Designing a minibinder against an EthD domain-containing protein

The target is an EthD domain-containing protein, with the sequence: MAKLVVLYKKPSNPAAFDAHYASTHAPLAKKIPGLTRYEISTGPVSTPQGESPWHLVAILGFDSVDALKAGLGSPEGRAAAGDLANFAQAGAELLIFDTKDA

The starting minibinder is: SEELMERYVNFLRNSGFFSDEELEAIEELFRAFLENPEGAEEEFEELLERIGENNEFGGIIFEMFFQAFIEKYKQ

Predicted starting complex, target first:
Amino acid sequence: MAKLVVLYKKPSNPAAFDAHYASTHAPLAKKIPGLTRYEISTGPVSTPQGESPWHLVAILGFDSVDALKAGLGSPEGRAAAGDLANFAQAGAELLIFDTKDA
Amino acid sequence: SEELMERYVNFLRNSGFFSDEELEAIEELFRAFLENPEGAEEEFEELLERIGENNEFGGIIFEMFFQAFIEKYKQ
């Protein structure tokens, strides 16, 4: 199974970020073909040293790396990416990796 | 618009997937598209191939954002 993890940096207006994410971004991302799991963090994103630079962590699951590539390259994936400009001006880091049962 | 372009380029810069050389070429492509949308297609295909050779996921991310930008520009 493959994962896309999106680490959103703290925005200048967290309330506006959260509102847009819930009303617009998440609905767009749910349409990505091949998406098997979609989770987002709730509340503060912490480290053992306290506060992190991250406002929200999104975790998107796919059956394989190929399925992840196809989903991201789809019209729906492009629509979700295009929406990032509307609310994620502080930026985000992206992590992509394959997984297996430990 | 140039403001929209800046938002997309800044996101790619902060994503962690691209070298400084790749980001410079990406920004040049976005600007070339704003000046001459029809003339930028060949440049896009060449840049996508170059990025994809050594940065497979970067190529996917770059294409996704450039195509998203084109779609918004046409609106």

Every structure and binding outcome here comes from computational prediction, not measurement.

1. The first mutant is F57D, in binder helix 4, where the phenylalanine rests against target V65, K69 and I96. With F57D included, the binder is predicted to track the starting design closely, so the start remains our baseline. The aspartate keeps only target I96, while binder N14 and S15 find new hydrogen bonds and some contacts with target L94 fade. Those shifts may offset one another.

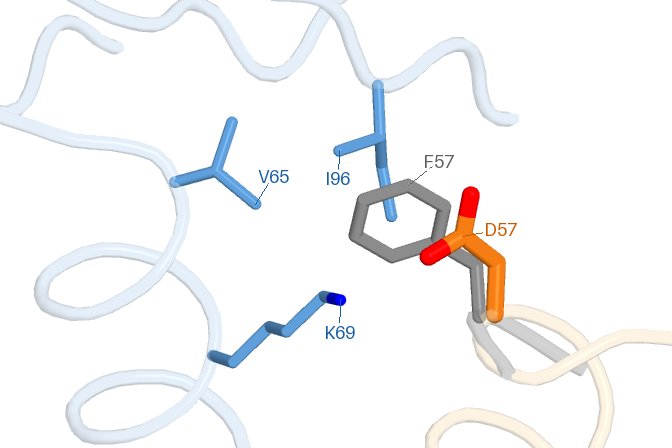
F57D beside target V65, K69 and I96, with the old side chain gray, the new one orange and target residues blue. Only one of the repeated predictions is pictured each time, with dashes for its possible hydrogen bonds; only those that persist from model to model count as bonds in the text.

2. N14F+F57L+A68Y changes the same phenylalanine and two fringe positions: binder N14 grazes target K9 and A90 through E93, and binder A68 grazes target R78 and G82. So, this mutant versus the baseline: it is predicted to bind far more weakly. No reliable bound arrangement emerges. The added rings may crowd the interface, but no single substitution can be blamed.

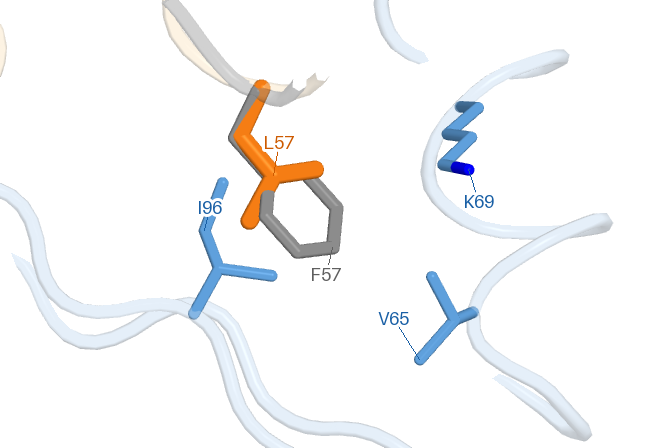
F57L with target V65, K69 and I96.

3. F11L alters a helix 1 residue whose ring lies against target L84, G91, A92 and L94. I'd call F11L a big winner for predicted binding, and it becomes the baseline. The leucine touches target L84 and A85, and binder N14 settles against target G91, although binder I61 and K72 lose contacts. A smaller hydrophobic side chain may let the helix seat more comfortably.

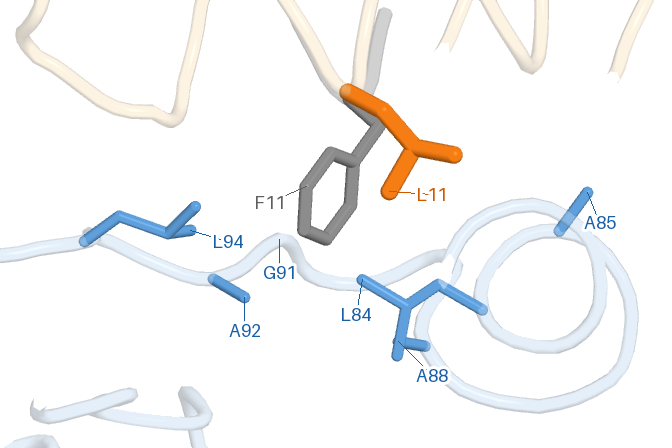
F11L among target L84, A85, A88, G91, A92 and L94.

4. R7V replaces a helix 1 arginine that touches target A85 and hydrogen-bonds to its backbone. The computed verdict is detrimental. Valine still reaches A85, but its side chain cannot donate a hydrogen bond, and binder L11 loses its own contact with that alanine. Arginine's reach and polar tip probably help anchor this end of the helix.

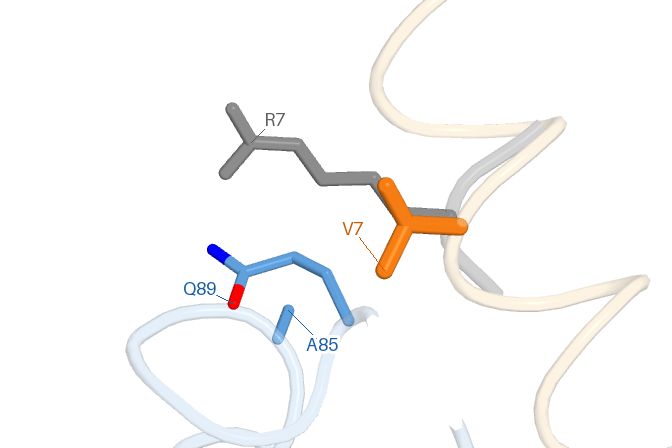
R7V near target A85 and Q89.

5. Y8F+I60V+K72Q involves helices 1 and 4. Binder Y8 touches target G82 and A85 and hydrogen-bonds to the G82 backbone, I60 meets target K69 and L72, and K72 skims target G82 and N86. When these substitutions enter the baseline, predicted binding improves, and all three are carried forward. F8 and V60 keep their predecessors' packing partners, Q72 now bonds to the G82 backbone, and binder I61 gains target I96. Handing that hydrogen bond to glutamine may help, though the credit belongs to the set.

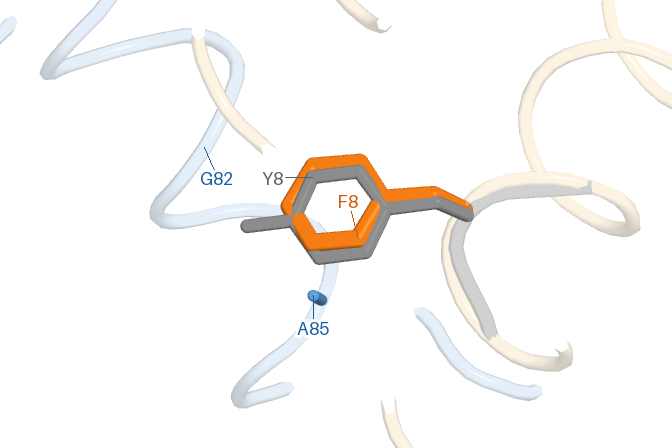
Y8F beside target G82 and A85.

6. F8H+F17W+F57D replaces three binder phenylalanines: F8 on target G82 and A85, loop residue F17 on target L94 and I96, and F57 on target V65, K69 and I96. The predicted outcome is a large loss of binding. H8 retains only A85, W17 touches I96 and hydrogen-bonds to the L94 backbone, and D57 forms a salt bridge with K69. The new polar contacts apparently cannot replace the lost hydrophobic packing.

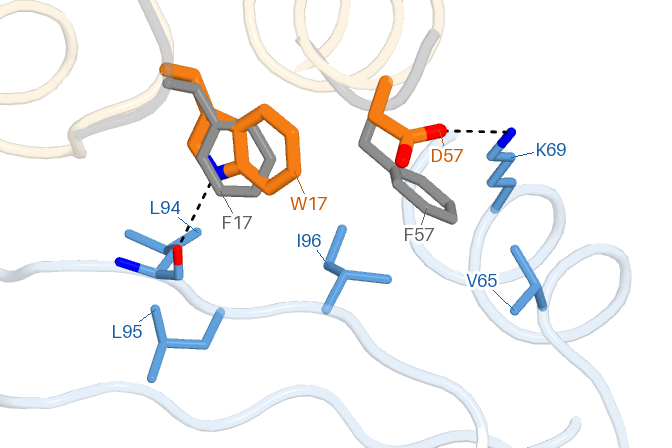
F17W and F57D with target V65, K69, L94, L95 and I96.

7. E2Q+S19T+F57D changes two binder residues with no lasting target contact, plus the ring lying on target V65, K69 and I96. With these included, the binder is expected to perform much like the baseline, which stays in place. D57 forms a salt bridge with target K69, and binder E71 forms another with target R78. Charge pairing may compensate for the missing ring.

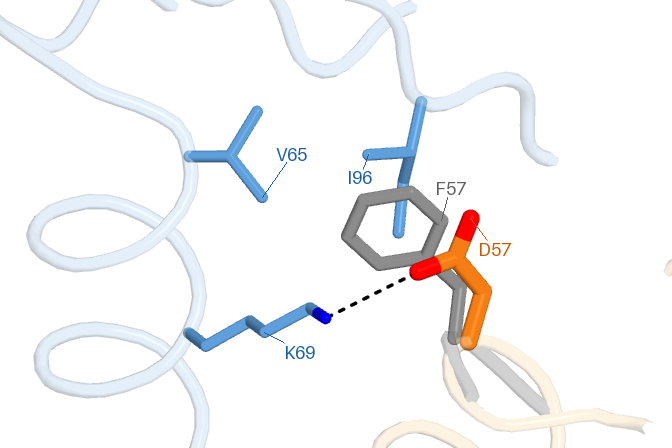
F57D alongside target V65, K69 and I96.

8. In N14S+E56H+F65I, binder N14 starts against target G91, E56 in a salt bridge with target K69, and F65 against target A81 and L84. Set against the baseline, this mutant is modelled as the weaker binder. S14 adds a hydrogen bond to the target A92 backbone, but H56 touches K69 without the salt bridge and I65 hardly reaches A81. Either helix 4 loss could outweigh the gain.

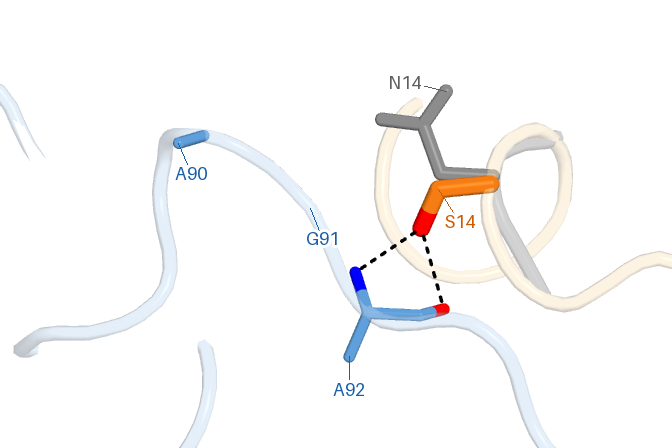
N14S next to target A90, G91 and A92.

9. R7K+F17Y+E56W replaces the arginine bonded to target A85, the ring on target L94 and I96, and the glutamate paired with target K69. I'd call it a heavy loser for predicted binding. K7 and W56 still touch their partners but lose the hydrogen bond and salt bridge, respectively. Y17 keeps L94 and trades packing on I96 for a bond to its backbone. Giving up two polar anchors together is a plausible cause.

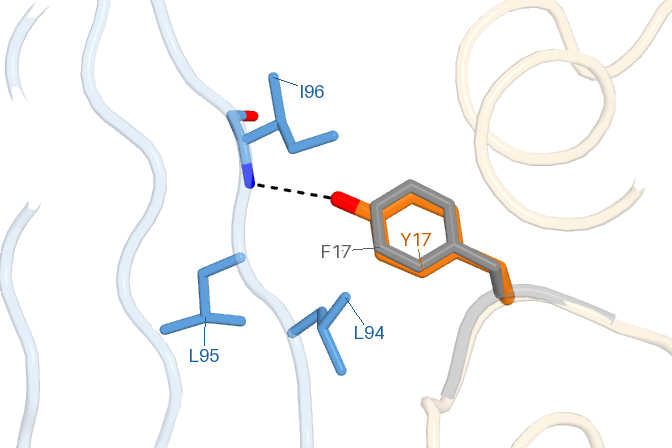
F17Y beside target L94, L95 and I96.

10. E2Q+F57D+F65Y combines a binder position that has no steady partner with two helix 4 rings, F57 on target V65, K69 and I96, and F65 on target A81 and L84. The computed verdict is inconsequential, and the baseline stands. D57 pairs with target K69, while Y65 keeps A81 but lets go of L84. The salt bridge and the retained ring at 65 may be enough to break even.

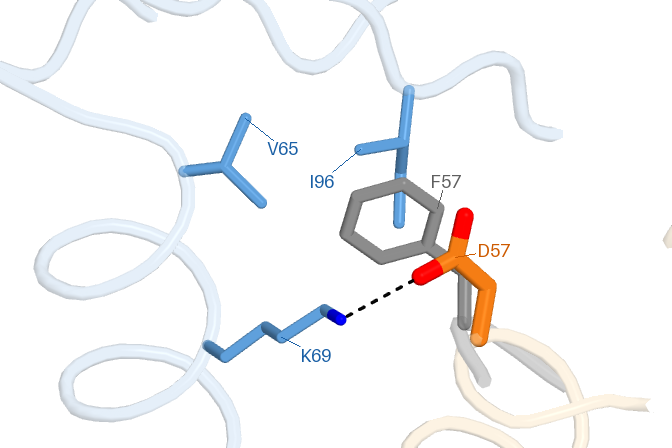
F57D near target V65, K69 and I96.

11. N14S now comes alone, shortening the helix 1 residue that touches target loop residue G91. When it is introduced, predicted binding is essentially unchanged, so N14 stays. Serine keeps G91, and both it and binder S15 hydrogen-bond to the target A92 backbone. Such bonds may merely replace ones made with water. This points toward E56H, F65I or the combination as the trouble in mutant 8.

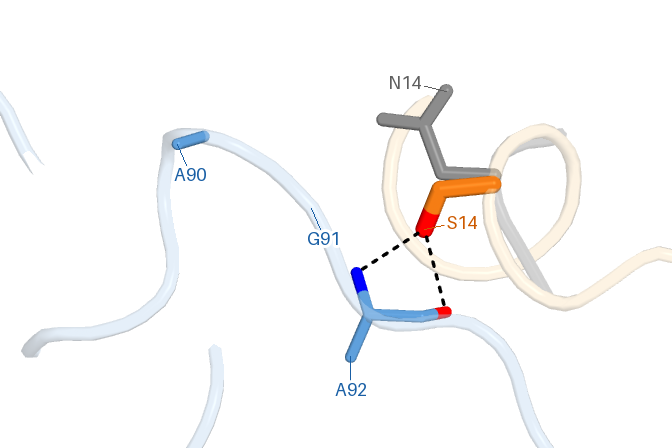
N14S with target A90, G91 and A92.

12. I61M+Q67W+A68H lies entirely in helix 4, where I61 contacts target L94 and I96, Q67 leans on target R78, and A68 brushes target R78 and G82. The outcome is a steep loss of predicted binding. The binder cannot be placed with confidence, so there are no new contacts to interpret. Extra bulk facing the target helix around R78 is one possible reason.

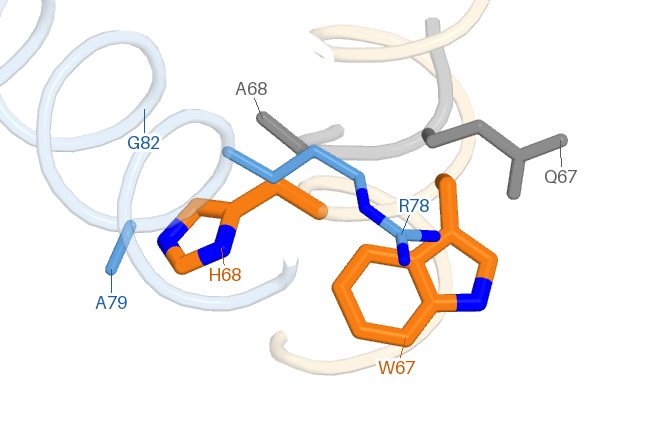
A68H and Q67W near target R78, A79 and G82.

13. A68M changes only the small binder alanine that sits just within reach of target R78 and G82. As long as it is included, the binder is predicted to fall far short of the baseline. Again, no dependable complex forms. Tyrosine, histidine and methionine here all accompany large losses, and methionine does it alone, suggesting too little room between the helices for a big side chain.

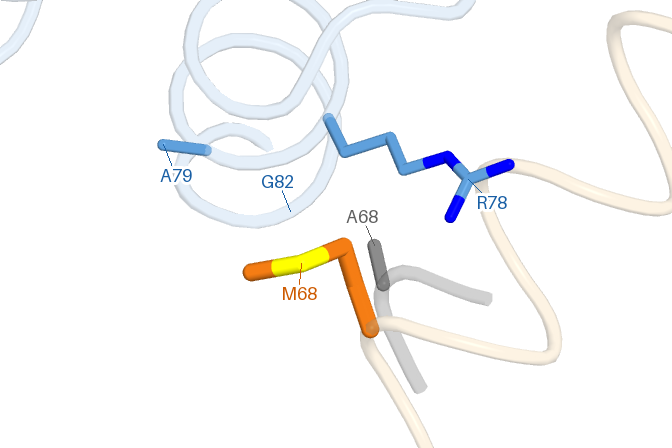
A68M beside target R78, A79 and G82.

14. E56W+V60M+Q72N alters the binder's salt bridge to target K69, its valine against target K69 and L72, and its hydrogen bond to the target G82 backbone. So, mutant versus baseline: the mutant is predicted to bind much more weakly. W56 lies on target V65 and K69 with no charge pairing, M60 shifts from target L72 to L68, and N72 scarcely touches G82. Lost polar contacts and bulkier packing may both unsettle helix 4.

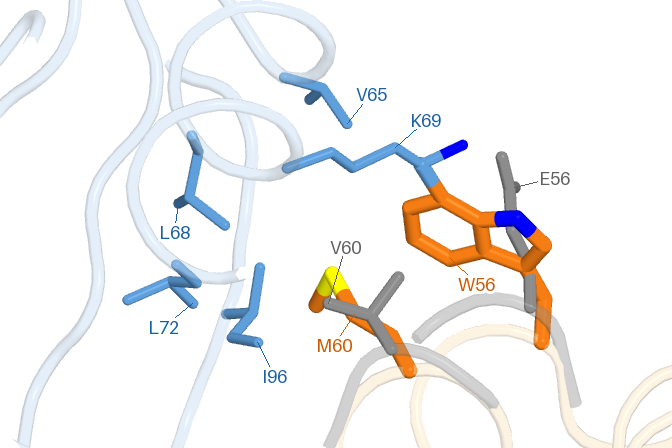
V60M and E56W among target V65, L68, K69, L72 and I96.

15. F8Y+F17L+F57D revisits the binder rings that cover target G82 and A85, target L94 and I96, and target V65, K69 and I96, respectively. I'd call this a loser for predicted binding. Y8 keeps the same partners, but L17 only grazes L94, and D57 touches I96 without a salt bridge. Since F57D is tolerated elsewhere, thinner coverage of the target strand by L17 is a reasonable suspect, though it is not isolated.

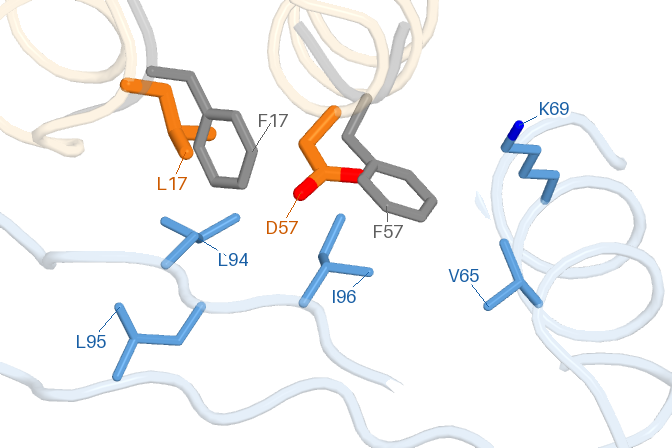
F57D and F17L with target V65, K69, L94, L95 and I96.

16. F65Y alone adds a hydroxyl to the binder ring that meets target A81 and L84. The modelled verdict is no meaningful difference, so F65 is retained. Tyrosine holds A81 but not L84, while binder S15 gains packing against target L94. The site appears to accept either aromatic residue, with no evident benefit from the hydroxyl.

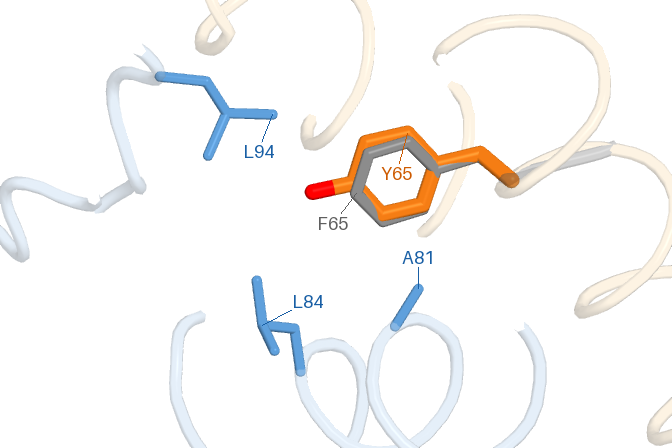
F65Y near target A81, L84 and L94.

17. S15Y+I61E+E63Q changes binder S15, which shares a backbone hydrogen bond with target L94; I61, which sits on target L94 and I96; and E63, which skims target R78. When these are introduced, predicted binding is sharply weakened. No trustworthy bound structure remains. Burying a charge against the hydrophobic strand could be costly, as could forcing tyrosine into serine's space.

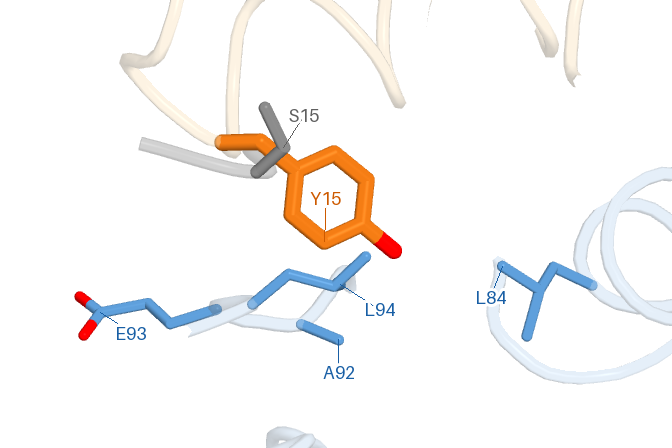
S15Y with target L84, A92, E93 and L94.

18. N36D puts a negative charge at a binder loop position with no persistent target contact. The predicted outcome is no real change in binding, and it is not kept. D36 also has no steady partner, which probably explains the result. Elsewhere, binder E71 pairs with target R78 and binder E56 loses packing against target K69, with no apparent net effect.

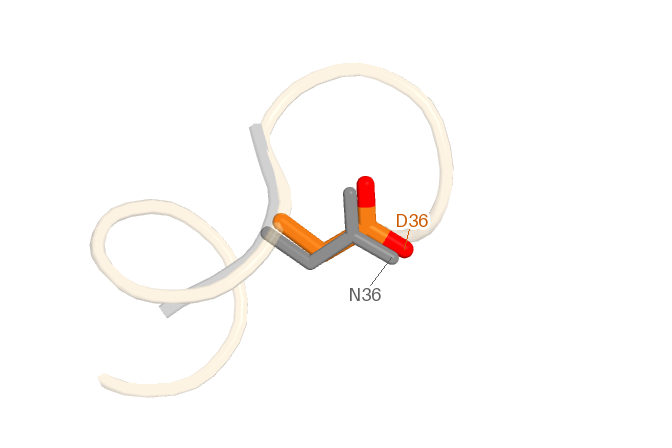
N36D, with no target residue close enough to draw.

The best design is mutant 5, which carries Y8F+F11L+I60V+K72Q relative to the start. It is predicted to bind far better than the starting design, through a confidently modelled interface.

Its sequence is: SEELMERFVNLLRNSGFFSDEELEAIEELFRAFLENPEGAEEEFEELLERIGENNEFGGVIFEMFFQAFIEQYKQ

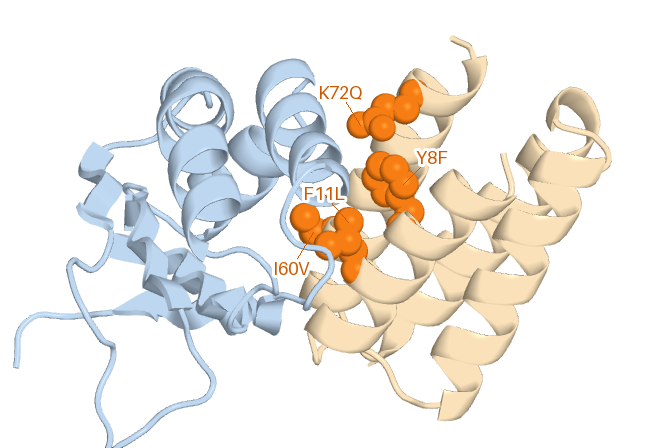
The final complex, with the target pale blue, the binder pale orange and side chains that differ from the start as orange spheres.

What does this target want? The predictions favor a fitted hydrophobic surface on binder helices 1 and 4, supported by a few polar anchors. The clearest gain is leucine in place of phenylalanine at binder position 11, against target L84 and A85. Nearby, arginine is favored at 7, where it bonds to the target A85 backbone. Binder F8, V60 and Q72 are favored as a group, with the glutamine reaching the target G82 backbone.

Along the target strand, the favored design covers L94 and I96 with binder F17 and I61 and keeps a small S15 for close backbone pairing. Against the target helices, it uses hydrophobic M64, an aromatic residue at binder position 65, Q67 beside target R78, and an acidic E56 paired with target K69. Every mutant that replaces binder F17, E56 or I61 fares worse, although each carries other substitutions too. Binder position 57 is more forgiving and can accept aspartate.

Above all, the predictions favor keeping binder position 68 small. More tentatively, they argue against bulk at 15 and charge at 61. An extra hydrogen bond or salt bridge is no guarantee of progress, since several appear without any gain in predicted binding.